# Designing a minibinder against a Sphingomonas STAS/SEC14 domain-containing protein

An exposed methionine sits on a helix of the target, a STAS/SEC14 domain-containing protein from Sphingomonas. With a neighboring leucine and the valines of a nearby loop, it forms a greasy surface bordered by an arginine and an aspartate.

The target sequence is: MQGEAYHIAVDPLREWVDIKLIGLWDHDTIRRFEADLRRDLTRLPAIGRQRTLFDLSDFIVQVPEVAAGFARLAADPGIASRRIAVIGPAPLLRMQARRVAPGYGFFGDRAEAVQWLNAADADDAPR

The starting 63-residue binder is: DSYYDGYGFESEMDKVLFQWYETYVMIIYLKQHGLTGEPRYKSFQKEYKRLKKKYIKLRKENQ

Predicted complex (target, then binder):
């Protein structure tokens, strides 16, 4: 197992997905991530209803090939979430992530992100 | 370049800072994969120096 490139935790009862991304990836890493994510999402009662939290606090700006891979995943309705929040990116990574996934909410800390993910009034408004 | 236009940078200085860091990441990527013999490695090293100089100049102009 390639430890510590990512962690994916799915809570099917809460319909909650918690993902941490770590370090500098290559093409093989994003391919494995996609495969693992699609497999883990099959545990959900209805893909697309879940709320997803990405922790990018140990992630960095990625090479263009990996960033393009994330953009493709972010645009794929087959793995879409009801809402996606991103926490902890350093400023330059935040710029890349906003470009890659403009519909996601971006936050400085986990509590703010969780509040946004659960707020009814903010359901349709990315930050 | 049309690729960077999608980022919506608020200033030329921010765009150059991002381009400089992205170039740095490409250099690290090539080192980690043992690809320092590729022609693009030298090209990224040159671009790194050019963007660093450009960023420093822009930063001074905005002080």
């Amino acid at each position: 197992m390639q430890g510590e490139a990512y962690h994916i935790a799915v809570d099917p009862l809460r319909e909650w997905v918690d993902i941490k991304l770590i370090g500098l990836w290559d093409h093989d890493t994003i391919r494995r991530f996609e495969a693992d994510l699609r497999r883990d999402l099959t545990r959900l009662p209805a893909i697309g209803r879940q709320r997803t939290l990405f922790d990018l606090s140990d992630f960095i700006v990625q090479v263009p090939e990996v960033a393009a891979g994330f953009a493709r995943l972010a645009a794929d309705p087959g793995i879409a979430s009801r809402r996606i929040a991103v926490i902890g990116p350093a400023p330059l990574l935040r710029m890349q992530a906003r470009r890659v996934a403009p519909g996601y909410g971006f936050f400085g800390d986990r509590a703010e992100a969780v509040q946004w993910l659960n707020a009814a009034d903010a359901d349709d408004a990315p930050r | 370049d049309s690729y960077y236009d999608g980022y919506g940078f608020e200033s030329e200085m921010d765009k150059v800072l991002f381009q400089w860091y992205e170039t740095y990441v490409m250099i690290i990527y090539l080192k980690q994969h043992g690809l320092t013999g590729e022609p693009r490695y030298k090209s990224f090293q040159k671009e790194y120096k050019r963007l660093k100089k450009k960023y420093i100049k822009l930063r001074k102009e905005n002080q």

All structures and binding outcomes here are computational predictions, not measurements. Each variant is built on and compared with the working design, the best so far, and its substitutions carry forward only if it ranks higher.

## The binder's first loop and second helix

Y7->V/E22->Y changes binder Y7, a loop residue lying against target M95, Q96 and R99, and binder E22, which grazes target P64 from the second helix. Predicted affinity decreases sharply, and the binder cannot be placed reliably. Valine probably cannot cover the surface that tyrosine spans, though a bulky ring at position 22 could also be responsible.

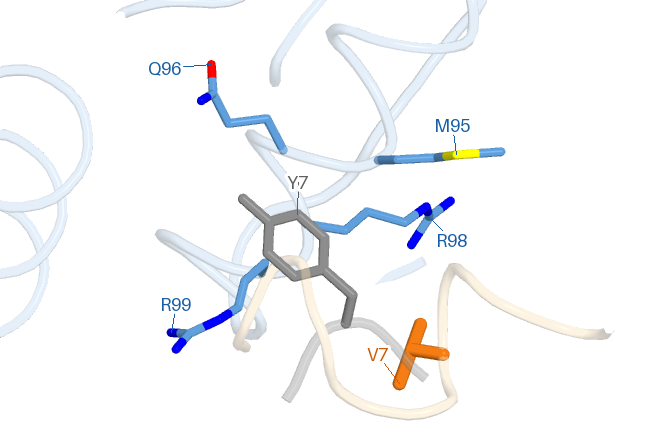
Binder Y7->V beside target M95, Q96 and R99, with the old side chain gray, the new one orange and target residues blue. Throughout, dashed lines are the polar contacts of just the one model drawn; the text counts only contacts that most of the models share.

In G6->E/V25->I, binder G6 starts out brushing target R99, and binder V25 rests on target L24. The pair is expected to hurt binding, and no dependable complex emerges. Losing glycine's flexibility or crowding a snug contact with isoleucine could each explain this.

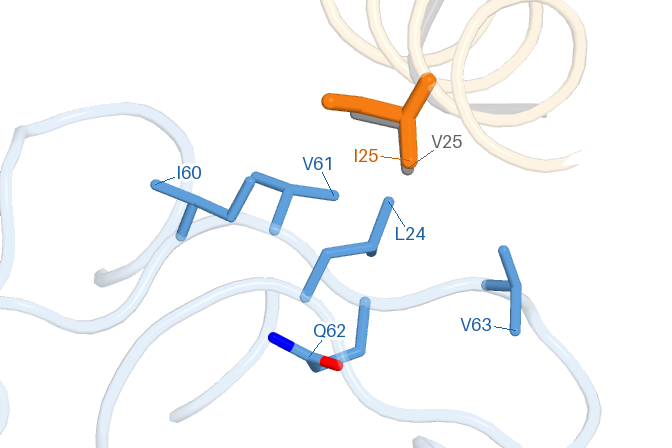
Binder V25->I near target L24, V61 and V63.

H33->Q replaces a binder histidine that leans on target D26 and hydrogen-bonds to it. The substitution is expected to enhance affinity and joins the working design. Glutamine only skims that aspartate, so the contacts do not explain the gain.

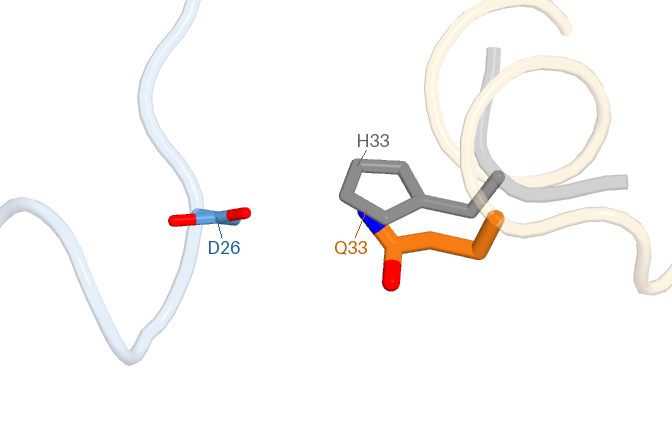
Binder H33->Q beside target D26.

E22->H/F44->L alters binder E22, now resting on target P64, and binder F44, a third-helix residue with no consistent target contact. The pair is computed to be favorable, and both are kept. Binder H22 lies against target V61 and P64 and hydrogen-bonds to the backbone of Q62, while binder L44 stays out of the interface. Elsewhere, binder Y3 leaves target R99 for P64, the backbone of binder G6 hydrogen-bonds to target R99, and binder F18 reaches target M95. Histidine plausibly suits this target loop by offering both a flat face and a polar nitrogen, although the leucine may contribute.

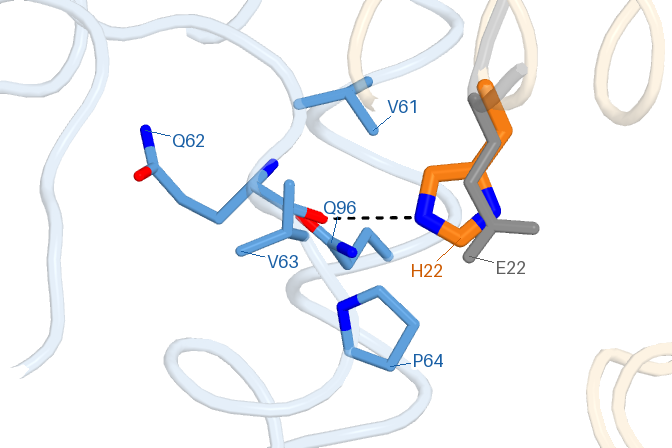
Binder E22->H beside target V61, Q62 and P64.

## Around the target's valine and proline loop

M26->E changes a binder methionine that currently sits against target P64. This variant is expected to be a much weaker binder, with no clear bound position. The likely cost is stripping water from a carboxylate beside a nonpolar ring that cannot compensate.

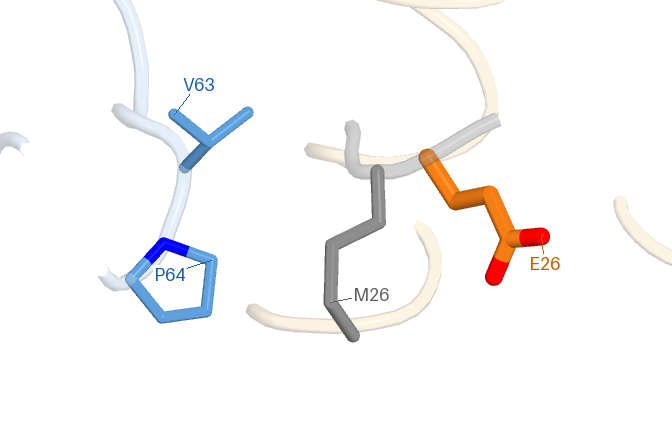
Binder M26->E near target V63 and P64.

Y7->R/Y21->D replaces binder Y7, on target M95, Q96 and R99, and binder Y21, on target V61 and L92. The pair is computed to be strongly unfavorable, leaving the binding geometry uncertain. Arginine may repel target R99, and aspartate is a poor partner for hydrocarbon side chains, but their effects are not separated.

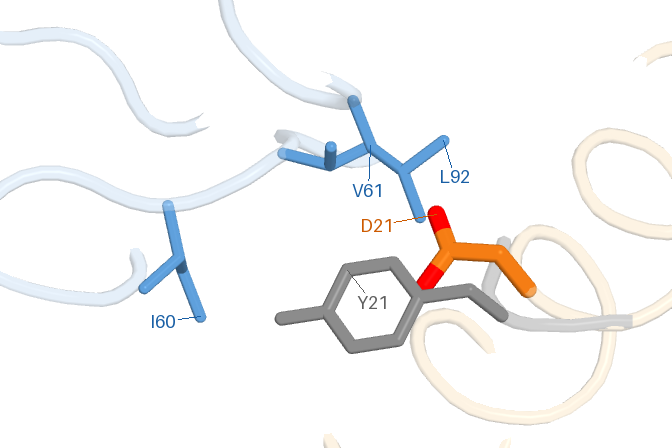
Binder Y21->D near target I60, V61 and L92.

Y3->H alters the binder's first helix where its tyrosine meets target P64. Predicted affinity falls steeply, and the binder's placement becomes unreliable. Proline often stacks well on tyrosine, and the smaller, more polar histidine may be an inadequate replacement.

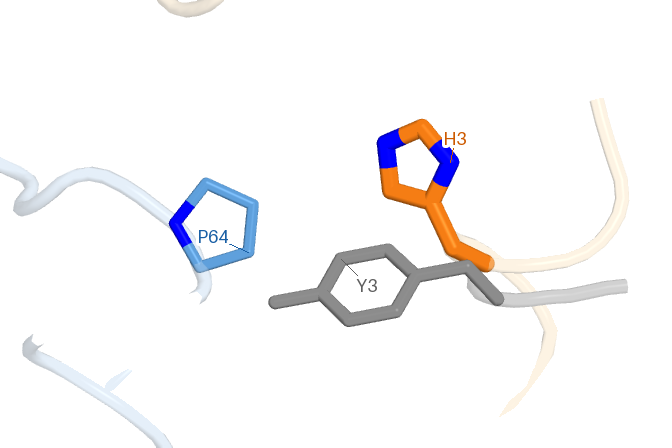
Binder Y3->H beside target P64.

H22->L/M26->A changes binder H22, which touches target V61, P64 and the Q62 backbone, together with binder M26, also on that proline. It is expected to reduce affinity greatly, and no trustworthy complex results. Leucine's side chain cannot hydrogen-bond and alanine has little reach, so either may loosen the hold on the loop.

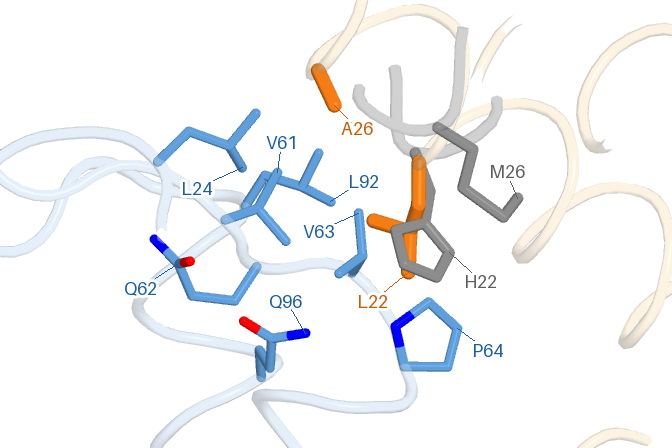
Binder H22->L/M26->A around target V61, Q62, V63 and P64.

H22->E/M26->E puts glutamate at the same two loop-facing binder positions. This is expected to hurt badly, with no well-defined binding mode. M26->E carries a large penalty alone and could account for the result.

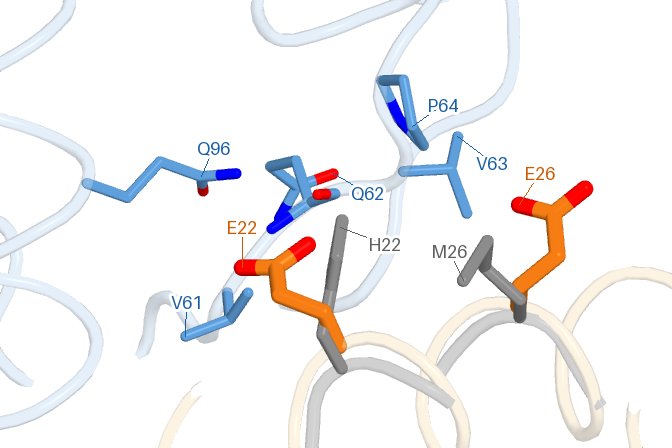
Binder H22->E/M26->E facing target V61, Q62, V63 and P64.

H22->N/M26->Q gives these binder neighbors of target P64 neutral amides. Predicted affinity again decreases greatly, and the complex is unresolved. Charge therefore seems not to be the only issue, since size and nonpolar surface probably matter too.

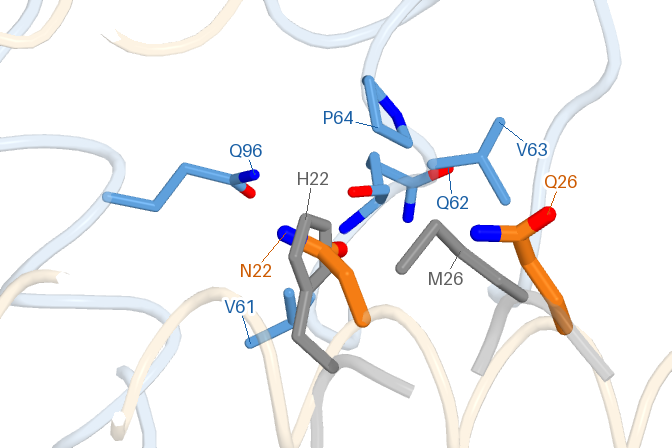
Binder H22->N/M26->Q near target V61, Q62, V63 and P64.

H22->E/Q32->M replaces the binder histidine on that loop and binder Q32, which lightly touches target L24. The variant is expected to be a weaker binder. Binder E22 retains target P64 but loses V61 and the Q62 hydrogen bond, while binder M32 still only grazes target L24. The earlier contact shifts at binder Y3, G6 and F18 also reverse. This supports a role for histidine in organizing the interface, although position 22 never changes alone.

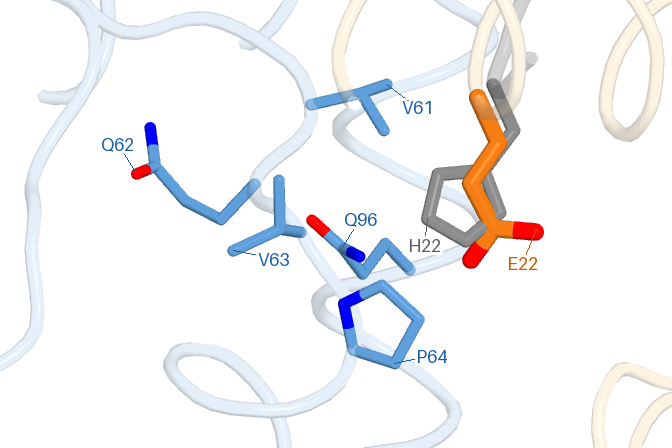
Binder H22->E beside target V61, Q62 and P64.

## The binder's aromatic face and its neighbors

F18->Y/Y29->L changes binder F18, nestled among target V61, L92, M95 and Q96, and binder Y29, which covers target D26 and V63. The pair is computed to be highly unfavorable and cannot be positioned with confidence. A buried hydroxyl at position 18, lost coverage at position 29, or both may be responsible.

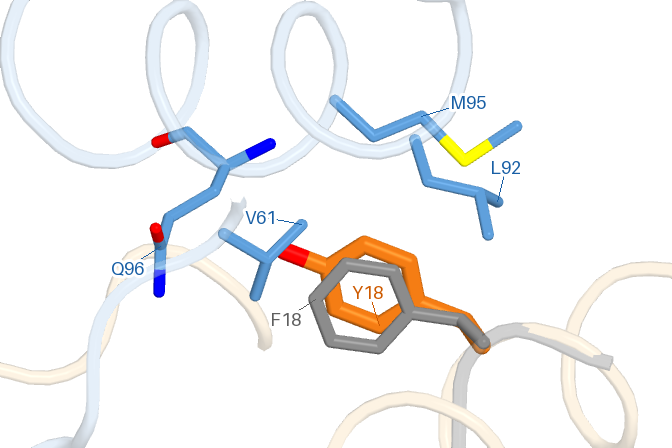
Binder F18->Y among target V61, L92, M95 and Q96.

Q19->M alters a residue of the binder's second helix that has no persistent target contact. Predicted affinity increases, and the working design takes on M19. It makes no lasting contact either, so the benefit may be indirect, perhaps through helix stability.

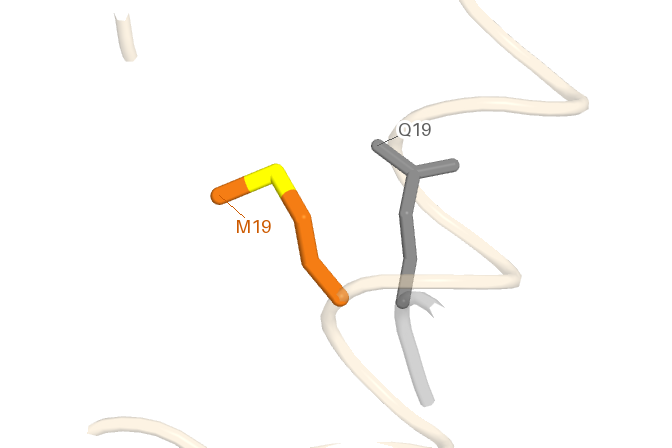
Binder Q19->M, with no target residue close enough to show.

Y3->L/V25->M replaces binder Y3, on target P64, and binder V25, now against target V61. The pair is expected to reduce affinity substantially, and its bound arrangement is uncertain. Together with Y3->H, this suggests that position 3 prefers a large aromatic ring, though methionine could also crowd position 25.

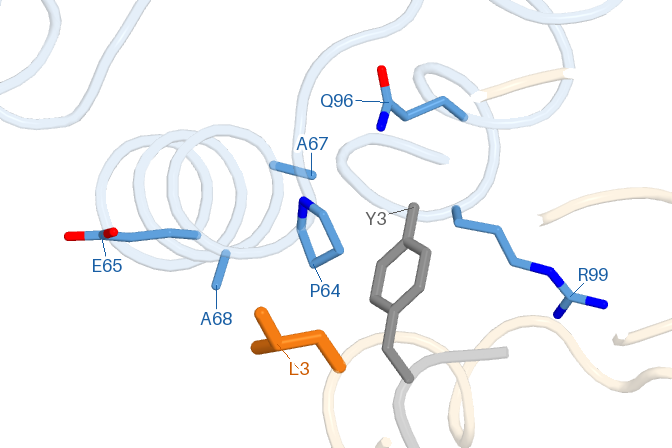
Binder Y3->L near target P64, Q96 and R99.

F18->Y now comes alone, at a binder position touching target L92 and M95 in the working design. It is expected to hurt severely. Tyrosine keeps both partners, so lost contacts are not the explanation. Its hydroxyl may be poorly accommodated in these greasy surroundings.

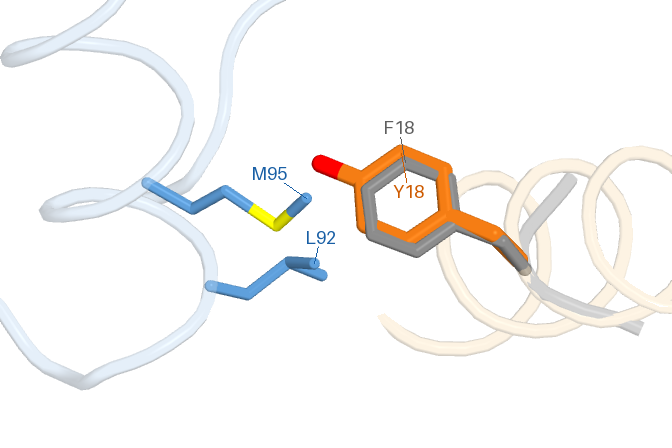
Binder F18->Y beside target L92 and M95.

## The margins of the interface

Y4->F removes a hydroxyl from a first-helix binder residue with no regular target contact. Predicted affinity drops sharply. Binder F4 also stays clear of the target, but binder H22 loses target V61 and the Q62 hydrogen bond, while binder I28 meets target L24. The hydroxyl may help maintain the binder's shape or orientation.

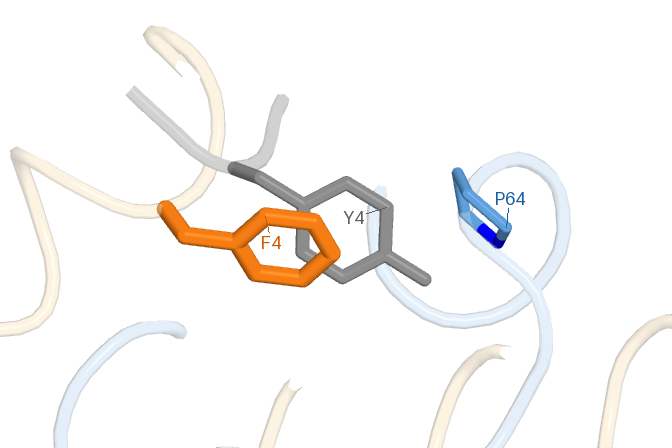
Binder Y4->F with target P64 nearby.

G8->D/L35->K changes two binder loop residues, neither in sustained contact with the target. The pair is expected to help, and both substitutions are kept. Neither new side chain engages the target, and binder M26 loses a contact with target V63, so the interface offers no clear explanation. Charged residues may simply suit these loops.

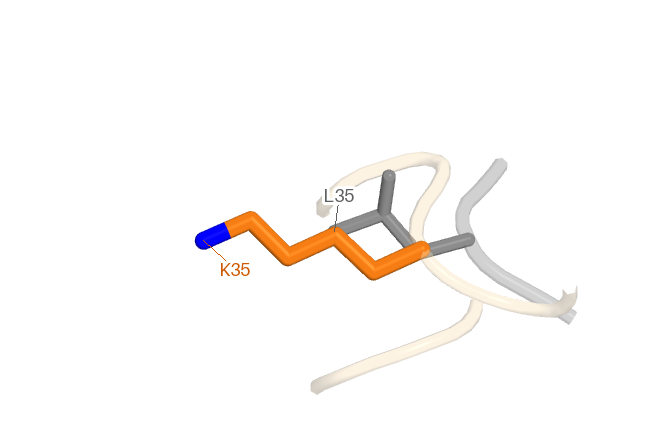
Binder L35->K, with no target residue close enough to show.

## The whole interface

The best design overall carries G8->D/Q19->M/E22->H/H33->Q/L35->K/F44->L and is expected to be a much stronger binder than the start, with a confidently modelled interface.

Its sequence is: DSYYDGYDFESEMDKVLFMWYHTYVMIIYLKQQGKTGEPRYKSLQKEYKRLKKKYIKLRKENQ

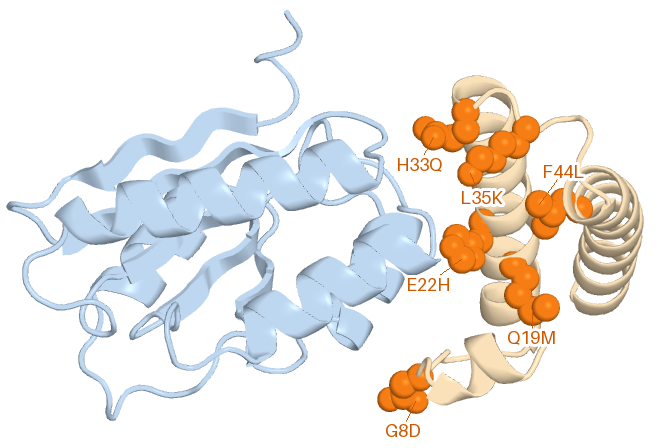
The final complex, with the target pale blue, the binder pale orange and side chains that differ from the start as orange spheres.

The predictions favor an aromatic binder face over the target's hydrophobic surface. Binder Y7, F9, L17, F18 and Y21 cover the region around target L92 and M95, with binder D14 alongside and the backbone of binder G6 bonded to target R99. Position 18 favors phenylalanine over tyrosine.

Along the target loop from V61 to P64, the favored binder residues are tyrosine at 3, a hydrogen-bonding histidine at 22 and a nonpolar methionine at 26. Binder V25 and Y29 extend the surface toward target L24 and D26. The evidence for binder positions 7, 21, 22, 25 and 29 comes only from paired substitutions, and positions 9, 14 and 17 are untested.

Outside the main contacts, the predictions favor binder Y4, M19 and Q33, along with D8 and K35 as a pair. They argue against shrinking the contacting aromatics, removing the hydroxyl of binder Y4, or placing acidic or small polar side chains against the target's valines and proline.